# Side-chain chemistry in a minibinder for a UPF0235 protein

A surface rich in arginine and lysine poses an awkward chemical problem. Its long, flexible side chains offer charged tips for salt bridges and hydrocarbon stems for packing, but a binder that covers them must make up for the water it displaces. The site considered here, on the UPF0235 protein CL891_00085 from a Dehalococcoidia bacterium, was such a surface, spread over strands and loops.

Target sequence: MSYLKIKVQTNAKQSGVVNFIGGVLKVRVRAVPVDGKANLELVDLLGKILKLDSSEIRLVRGSRSRDKLVELKGISDEEIGQRISIDAS

Starting minibinder, 94 residues: DKEKEVKEKFEQMIYAIINAAEDRADEILIKEGISEIERFDLLDEIYERAEKKAREKYKNPSLEEKKEIYEEYLNSDPEEYAKEKAEKIIKALQ

Predicted complex (target, then binder):
């Protein structure tokens, strides 16, 4: 069980990773923060980057705010860093 | 279409104001030494309350009113406009 801190930039032209600095993953999503659409896009993006199913990704904090805390099953902190580095290449 | 575009631009402005309020609140919470976990919860609550305050200000504007408000926002330096409105929201929440 790993936790990942995320800062979300909404209403972006393209979704993707911006950076991963100091343990905080900054991402951008196309969705506006309405009706949970940004949260759904975030979970989808994380699943693709980390090779996780949606059931392995749980939003623990920040349902409304741009500062989010996500719980990840079946992946280590080391694997998280590796997967993010591969996506950024 | 143009009607959808006006609605989307107005929403963009509203979220710019809310985001500026969240930035200001985060700055205050960090300065006050609020724990990281507690900060997550407080920011989520502040975002919700700031959204309510921002939308309350404009009281369900018509399409033409949305267009006029958005033009004022653009002409007033959007970043500074959002920060000014956000400061009023944060003061009201304190």
């Amino acid at each position: 069980m790993s936790y990942l801190k995320i800062k979300v930039q909404t209403n972006a032209k393209q979704s993707g990773v911006v950076n991963f600095i100091g343990g905080v993953l900054k991402v951008r999503v196309r969705a506006v923060p309405v009706d949970g659409k940004a949260n759904l896009e975030l979970v989808d993006l994380l699943g693709k980057i980390l090779k996780l199913d949606s059931s392995e990704i749980r939003l623990v904090r920040g349902s409304r705010s741009r500062d989010k805390l996500v719980e990840l099953k079946g992946i280590s902190d080391e694997e998280i860093g590796q997967r993010i580095s591969i996506d950024a290449s | 279409d143009k009607e959808k575009e006006v609605k989307e631009k107005f929403e963009q402005m509203i979220y710019a104001i809310i985001n500026a309020a969240e930035d200001r609140a985060d700055e205050i919470l960090i300065k006050e030494g609020i724990s990281e976990i507690e900060r997550f919860d407080l920011l989520d609550e502040i975002y919700e309350r700031a959204e309510k305050k921002a939308r309350e200000k404009y009281k369900n504007p018509s399409l033409e009113e949305k267009k006029e408000i958005y033009e004022e926002y653009l002409n007033s330096d959007p970043e500074e406009y959002a920060k000014e409105k956000a400061e009023k929201i944060i003061k009201a929440l304190q």

All structures, and all changes in binding, were computed predictions and not measurements.

The starting binder engaged the site with two helices. Helix 1 laid Y15 against the target's P33 and V34, and gathered N19, E22 and D23 around target R66. Helix 2 set F40 on the target's strands, while E36, D41, D44 and E48 paired with basic residues. Each mutant carried a single binder substitution and was compared with the parent, the best design up to that point.

## F40W

F40W was predicted to bind much worse. In helix 2, phenylalanine had rested on the target's K5, R61, D67, K68 and L69. The tryptophan mutant could not be placed reliably on the target, so its contacts were unknown. The double ring may have been too broad for this patch.

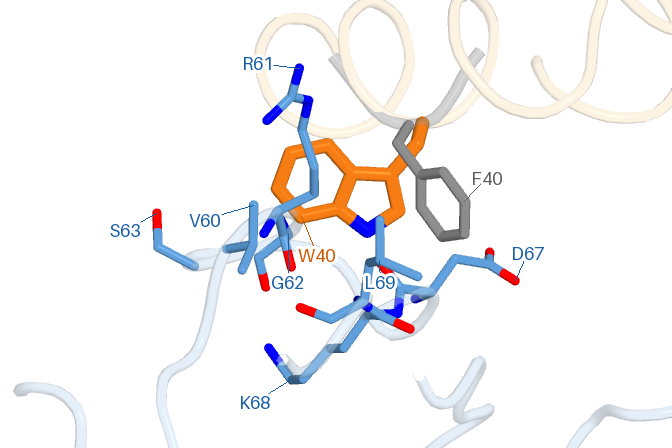
F40W laid onto the parent's pose near target R61, D67, K68 and L69, with the old side chain gray, the new one orange and target residues blue. Only one of the repeated predictions is pictured each time, with dashes for its possible hydrogen bonds; only those that persist from model to model count as bonds in the text.

## F40Y

The calculation favored F40Y, which became the parent. Tyrosine kept the packing against target R61, D67, K68 and L69 but gave up K5, and binder R39 gained a salt bridge to target D67. The hydroxyl had no evident hydrogen-bond partner, though a ring of similar size with a polar edge plausibly suited these charged surroundings.

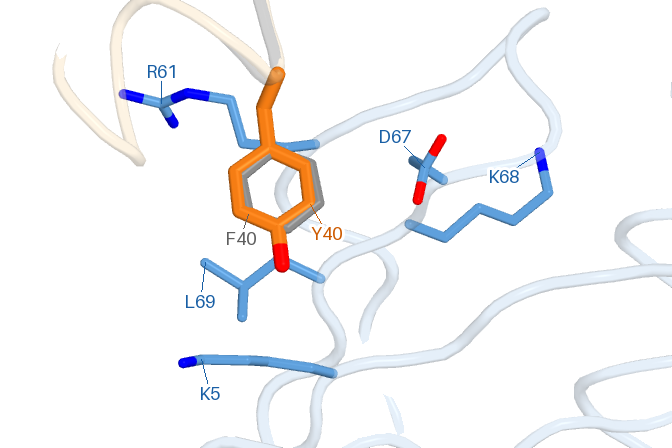
F40Y with target K5, R61, D67, K68 and L69.

## E22M

E22M was expected to reduce affinity sharply. From helix 1, glutamate had hydrogen-bonded to target S65 and the backbone of R66, packed against both residues and formed a salt bridge with R66. Methionine only grazed them, and the bridge from binder R39 disappeared. Removing a negative charge near target D67 apparently could not repay the loss of that polar network.

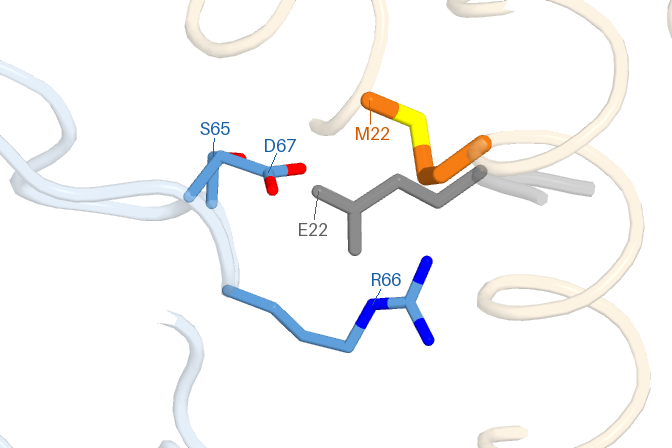
E22M beside target S65, R66 and D67.

## E22Q

E22Q was a poorer predicted binder. Glutamine has glutamate's length without its charge, and it exchanged the contacts with target S65 and R66 for a hydrogen bond to the backbone of R64. Binder R39 and L43 lost target D67, and binder Y47 lost target S65. Length alone seemed insufficient at this position.

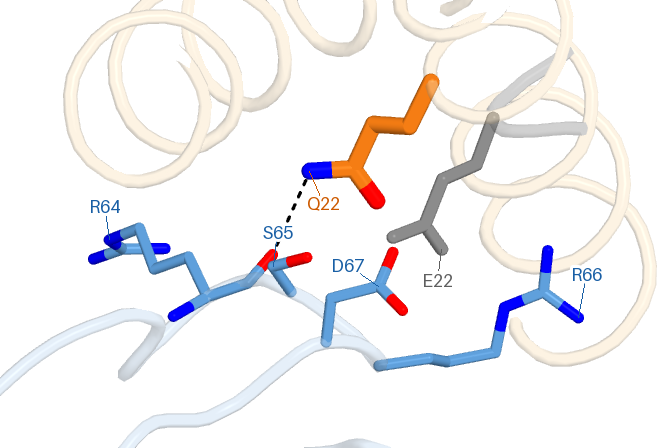
E22Q with target R64, S65, R66 and D67.

## L43F

L43F was strongly disfavored by the calculation. Leucine in helix 2 had packed against target D67, whereas the phenylalanine mutant yielded no dependable model of the complex. A larger, rigid ring may have lacked room there.

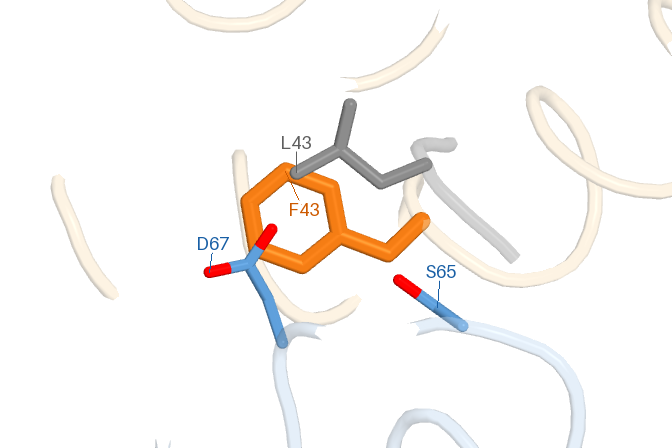
L43F near target S65 and D67.

## D23W

With D23W, binding was predicted to weaken greatly. Aspartate had given helix 1 a second salt bridge to target R66. Tryptophan removed that charge and added considerable bulk. Since the mutant's binding arrangement was uncertain, the two effects could not be separated.

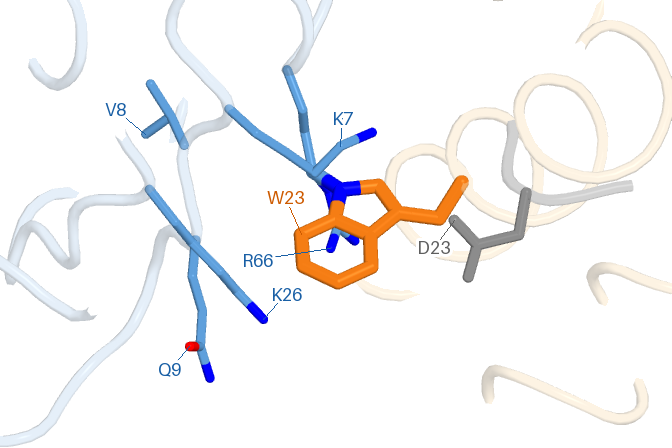
D23W among the target's K7, V8, Q9, K26 and R66.

## Y47Q

Y47Q was predicted to bind worse. Glutamine still packed against target R64 and S65, as the helix 2 tyrosine had, although binder R39 lost its bridge to target D67. The local contacts explained little, but a flat ring may have supported the loop better than a flexible amide.

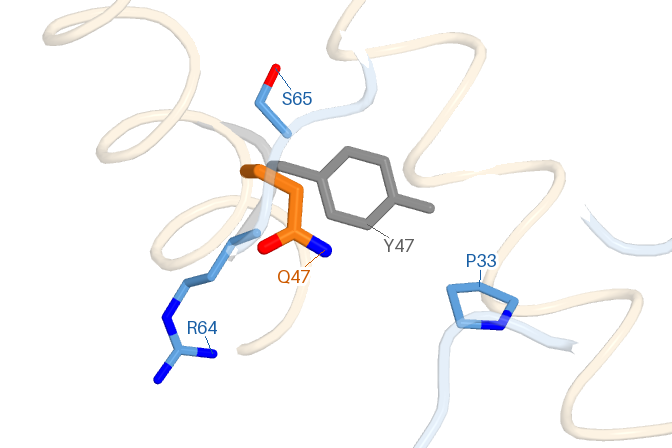
Y47Q with target P33, R64 and S65.

## Y47M

Y47M was expected to reduce affinity. Methionine kept tyrosine's contact with target R64 but not with S65, and binder R39 and L43 both came away from target D67. Neither a polar nor a nonpolar flexible chain had matched tyrosine, which suggested that something in its ring or hydroxyl mattered.

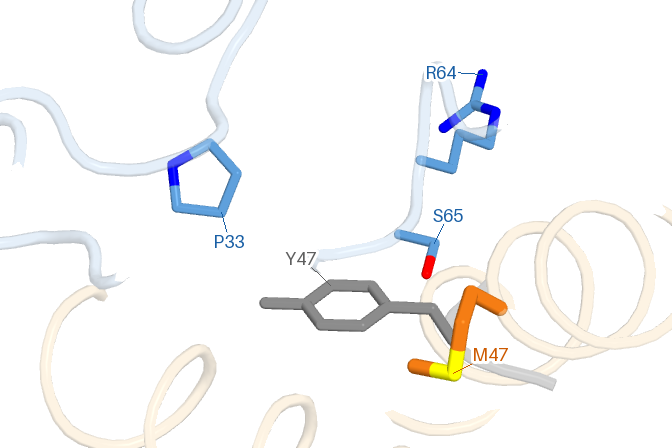
Y47M with target P33, R64 and S65.

## E22D

The calculation strongly disfavored E22D, and the complex could no longer be modelled with confidence. Aspartate keeps the negative charge but is one methylene shorter. Read alongside E22Q, this suggested that bonding to target S65 and R66 required both the carboxylate and the reach of glutamate.

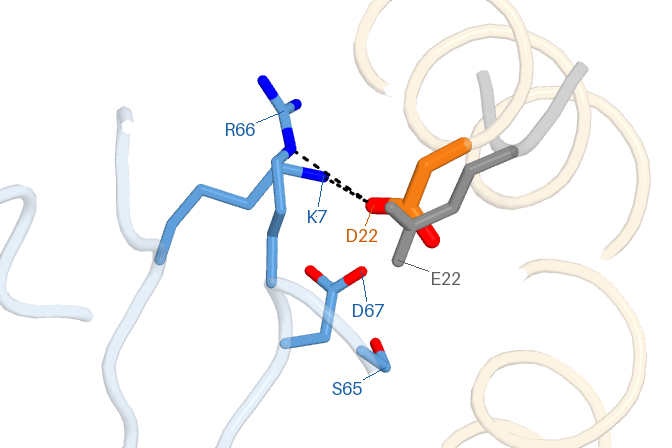
E22D near target K7, S65, R66 and D67.

## E48N

E48N was a far poorer predicted binder. This helix 2 glutamate had packed along target R64 and formed a salt bridge with it. Asparagine, shorter and neutral, left the docking unresolved. Lost charge and lost reach were both plausible causes, as was asparagine's weak tendency to form helices.

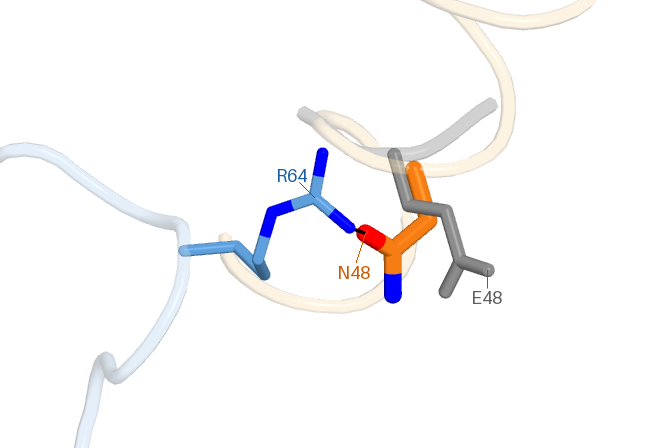
E48N beside target R64.

## Y40S

Y40S was predicted to weaken binding severely, and no trustworthy complex emerged. Serine retains a hydroxyl but lacks the ring that had covered target R61, D67, K68 and L69. With tryptophan also disfavored, a single aromatic ring appeared to be the size this patch accommodated best.

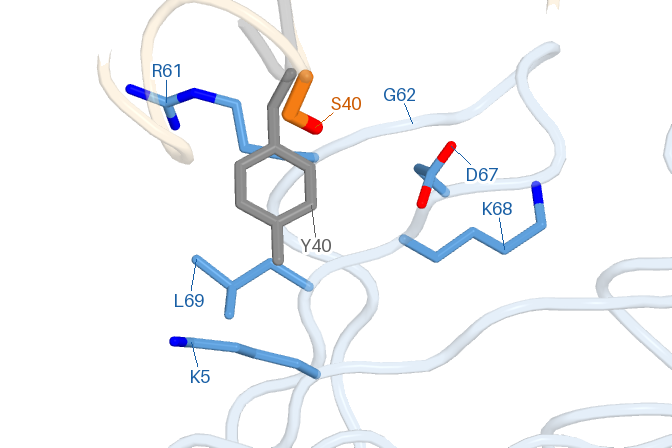
Y40S laid onto the parent's pose, with target K5, R61, G62, D67, K68 and L69.

## D26K

D26K was expected to enhance affinity, and F40Y+D26K became the parent. Aspartate in helix 1 had sat close to target D67, placing two negative charges together. Lysine packed against D67 and formed a salt bridge with it, so the gain probably came from turning repulsion into attraction.

The new charge lay near target K7, and binder R39 lost its own bridge to D67. That loss had also accompanied several disfavored mutants, but it was evidently compatible with a predicted improvement.

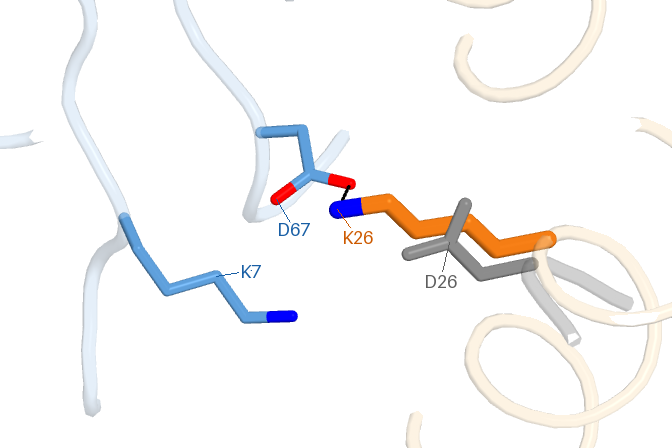
D26K with target K7 and D67.

## D44A

D44A was predicted to bind better, making F40Y+D26K+D44A the parent. Aspartate in helix 2 had packed against target G62 and R64 and hydrogen-bonded to the S63 side chain and the backbone of S63, R64 and S65. Alanine merely brushed R64 and S65.

Other contacts shifted. Binder Q12 gained packing on target V32, binder I37 reached target R61, and binder N19 formed a hydrogen bond to target T10. Binder Y15 left target V34, while binder E22 stopped packing on target R66 and drew away from the like charge of D67. Burying a carboxylate is costly even when it makes hydrogen bonds, and the small, helix-favoring alanine may have removed that cost and let the binder settle differently.

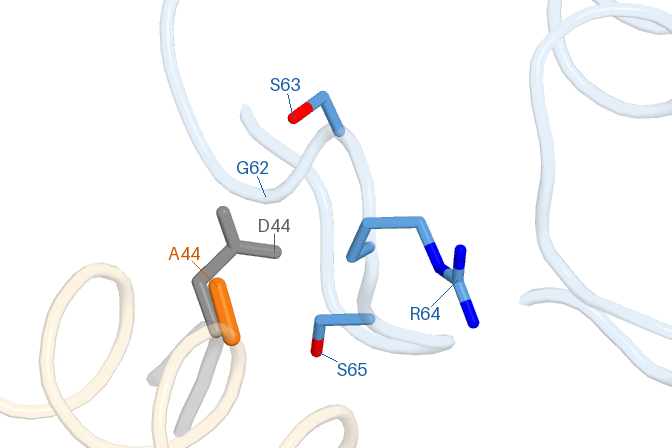
D44A against target G62, S63, R64 and S65.

## E22Y

E22Y was expected to reduce affinity greatly. In this parent, glutamate still held target S65 and R66 through hydrogen bonds and a salt bridge. The tyrosine mutant had no well-defined placement, consistent with a bulky neutral ring being a poor substitute for the carboxylate.

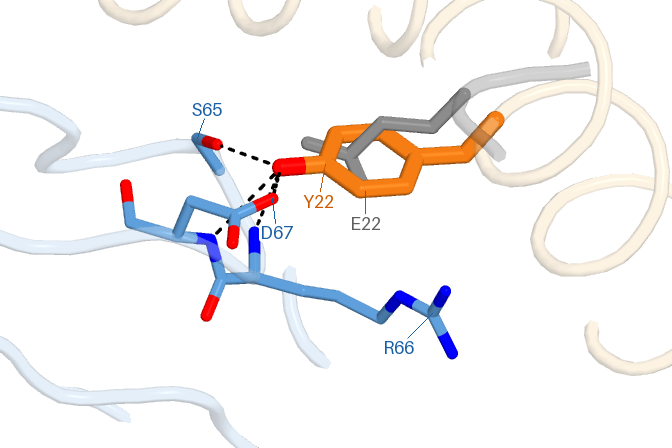
E22Y near target S65, R66 and D67.

## N19W

N19W was predicted to bind far worse. The helix 1 asparagine had hydrogen-bonded through its side chain to target T10 and R66. Tryptophan packed on T10, P33 and R66, but only the bond from its backbone to R66 survived. Binder Q12 lost target N11 and V32, binder Y15 also lost V32, and binder E22 and D23 came near the like charge of target D67. The ring seemed to win local packing at the expense of helix 1's overall fit.

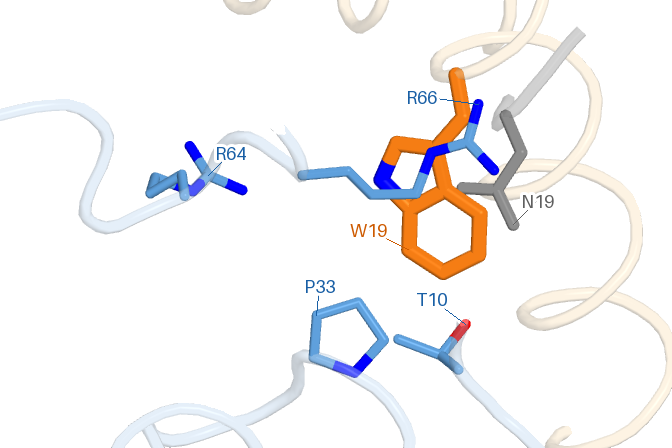
N19W with target T10, P33, R64 and R66.

## E22Q in F40Y+D26K+D44A

On this parent, E22Q was strongly disfavored by the calculation. Glutamine packed on target S65 and again bonded to the backbone of R64, giving up glutamate's bonds to S65 and R66. Binder Y15 traded target V32 for V34, and binder Q12 lost target N11 and V32. The carboxylate may therefore have helped to position the whole helix.

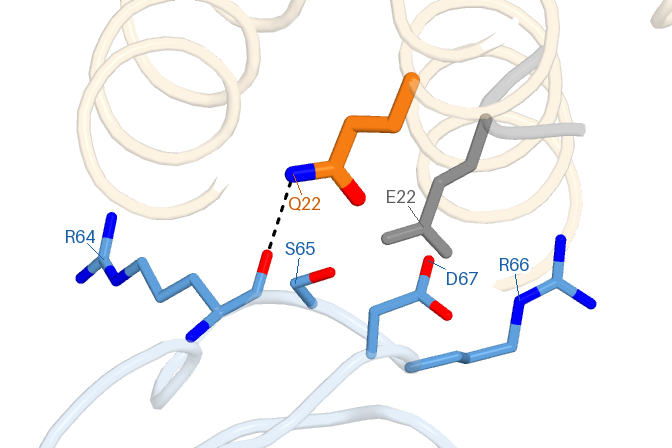
E22Q with target R64, S65, R66 and D67.

## Y47Q in F40Y+D26K+D44A

Here Y47Q gave a much poorer predicted binder, with no reliable bound structure. By this stage tyrosine packed on target V34 and R64 and hydrogen-bonded to the backbone of V34, linking two loops. That added role might explain why the penalty was larger than on the earlier parent.

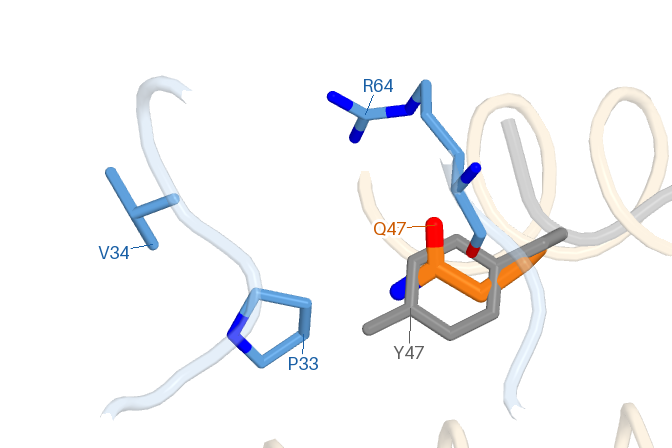
Y47Q near target P33, V34 and R64.

## E22N

E22N was predicted to weaken binding markedly, leaving the binder's position on the target uncertain. Asparagine lacks both the charge and the length with which glutamate had engaged target S65 and R66. Giving up either one alone had already been disfavored.

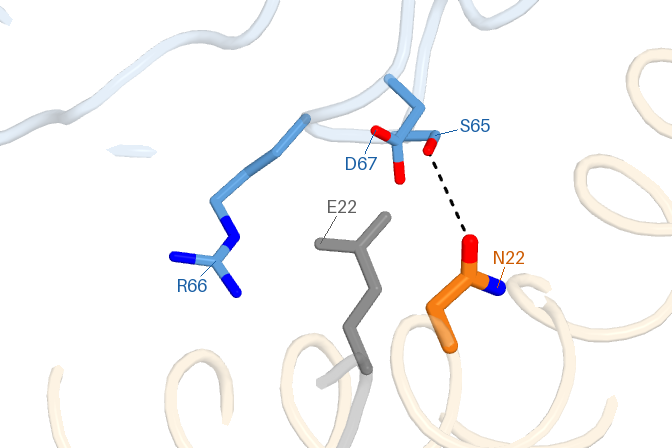
E22N near target S65, R66 and D67.

## E48Y

The calculation weighed heavily against E48Y. Glutamate in this parent packed on target R64 without a salt bridge, and tyrosine kept that packing. Binder E22 regained packing on target R66, but binder Q12 lost target N11 and V32, and binder N19 lost its bond to target T10. The local contacts did not explain these distant changes, although E48Y, like E48N, removed a negative charge near R64.

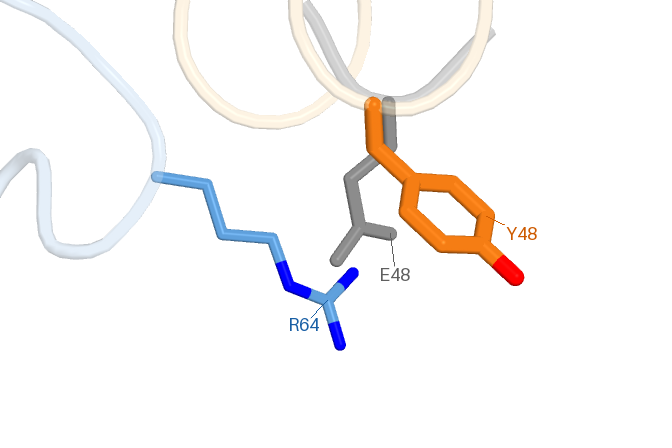
E48Y beside target R64.

## What this target wanted from a binder

The best design was F40Y+D26K+D44A, predicted to bind far better than the starting binder and modelled with a confident interface.

Final sequence: DKEKEVKEKFEQMIYAIINAAEDRAKEILIKEGISEIERYDLLAEIYERAEKKAREKYKNPSLEEKKEIYEEYLNSDPEEYAKEKAEKIIKALQ

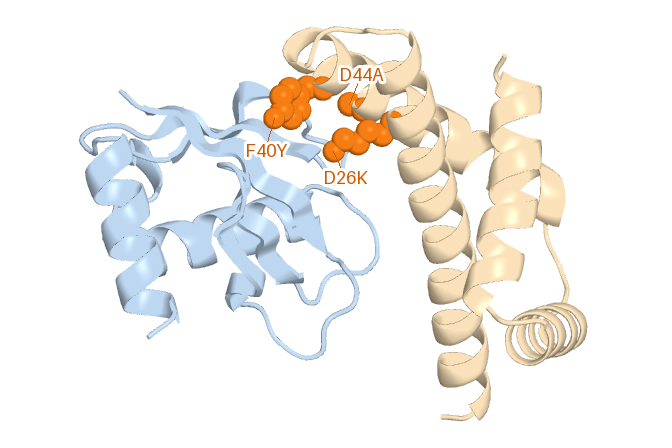
The final complex, with the target pale blue, the binder pale orange and the side chains that differ from the start as orange spheres.

On helix 1, the predictions favored precisely placed polar groups. Binder position 22 called for glutamate, with the charge and reach to engage target S65 and R66. Asparagine at 19 bonded to target T10 and R66, aspartate at 23 paired with target K7 and R66, and lysine at 26 complemented target D67.

On helix 2, they favored tyrosine at 40 over the target's strands and tyrosine at 47 between target V34 and R64. Leucine was preferred at 43 against target D67, while small, neutral alanine at 44 and glutamate at 48 suited the loop bearing target R64. Binder Q12, Y15, E36, I37, D41 and E51 completed the modelled interface, but were never varied.

The changes to avoid, by these predictions, were larger aromatic side chains at 19, 22, 23, 40, 43 and 48, loss of the ring at 40 or 47, and shortening or neutralizing the glutamates at 22 and 48. Although the site was basic, acids were disfavored at 26, facing the target's own aspartate, and at 44, pressed against its loop. Negative charge appeared to help only where it fitted the local partners.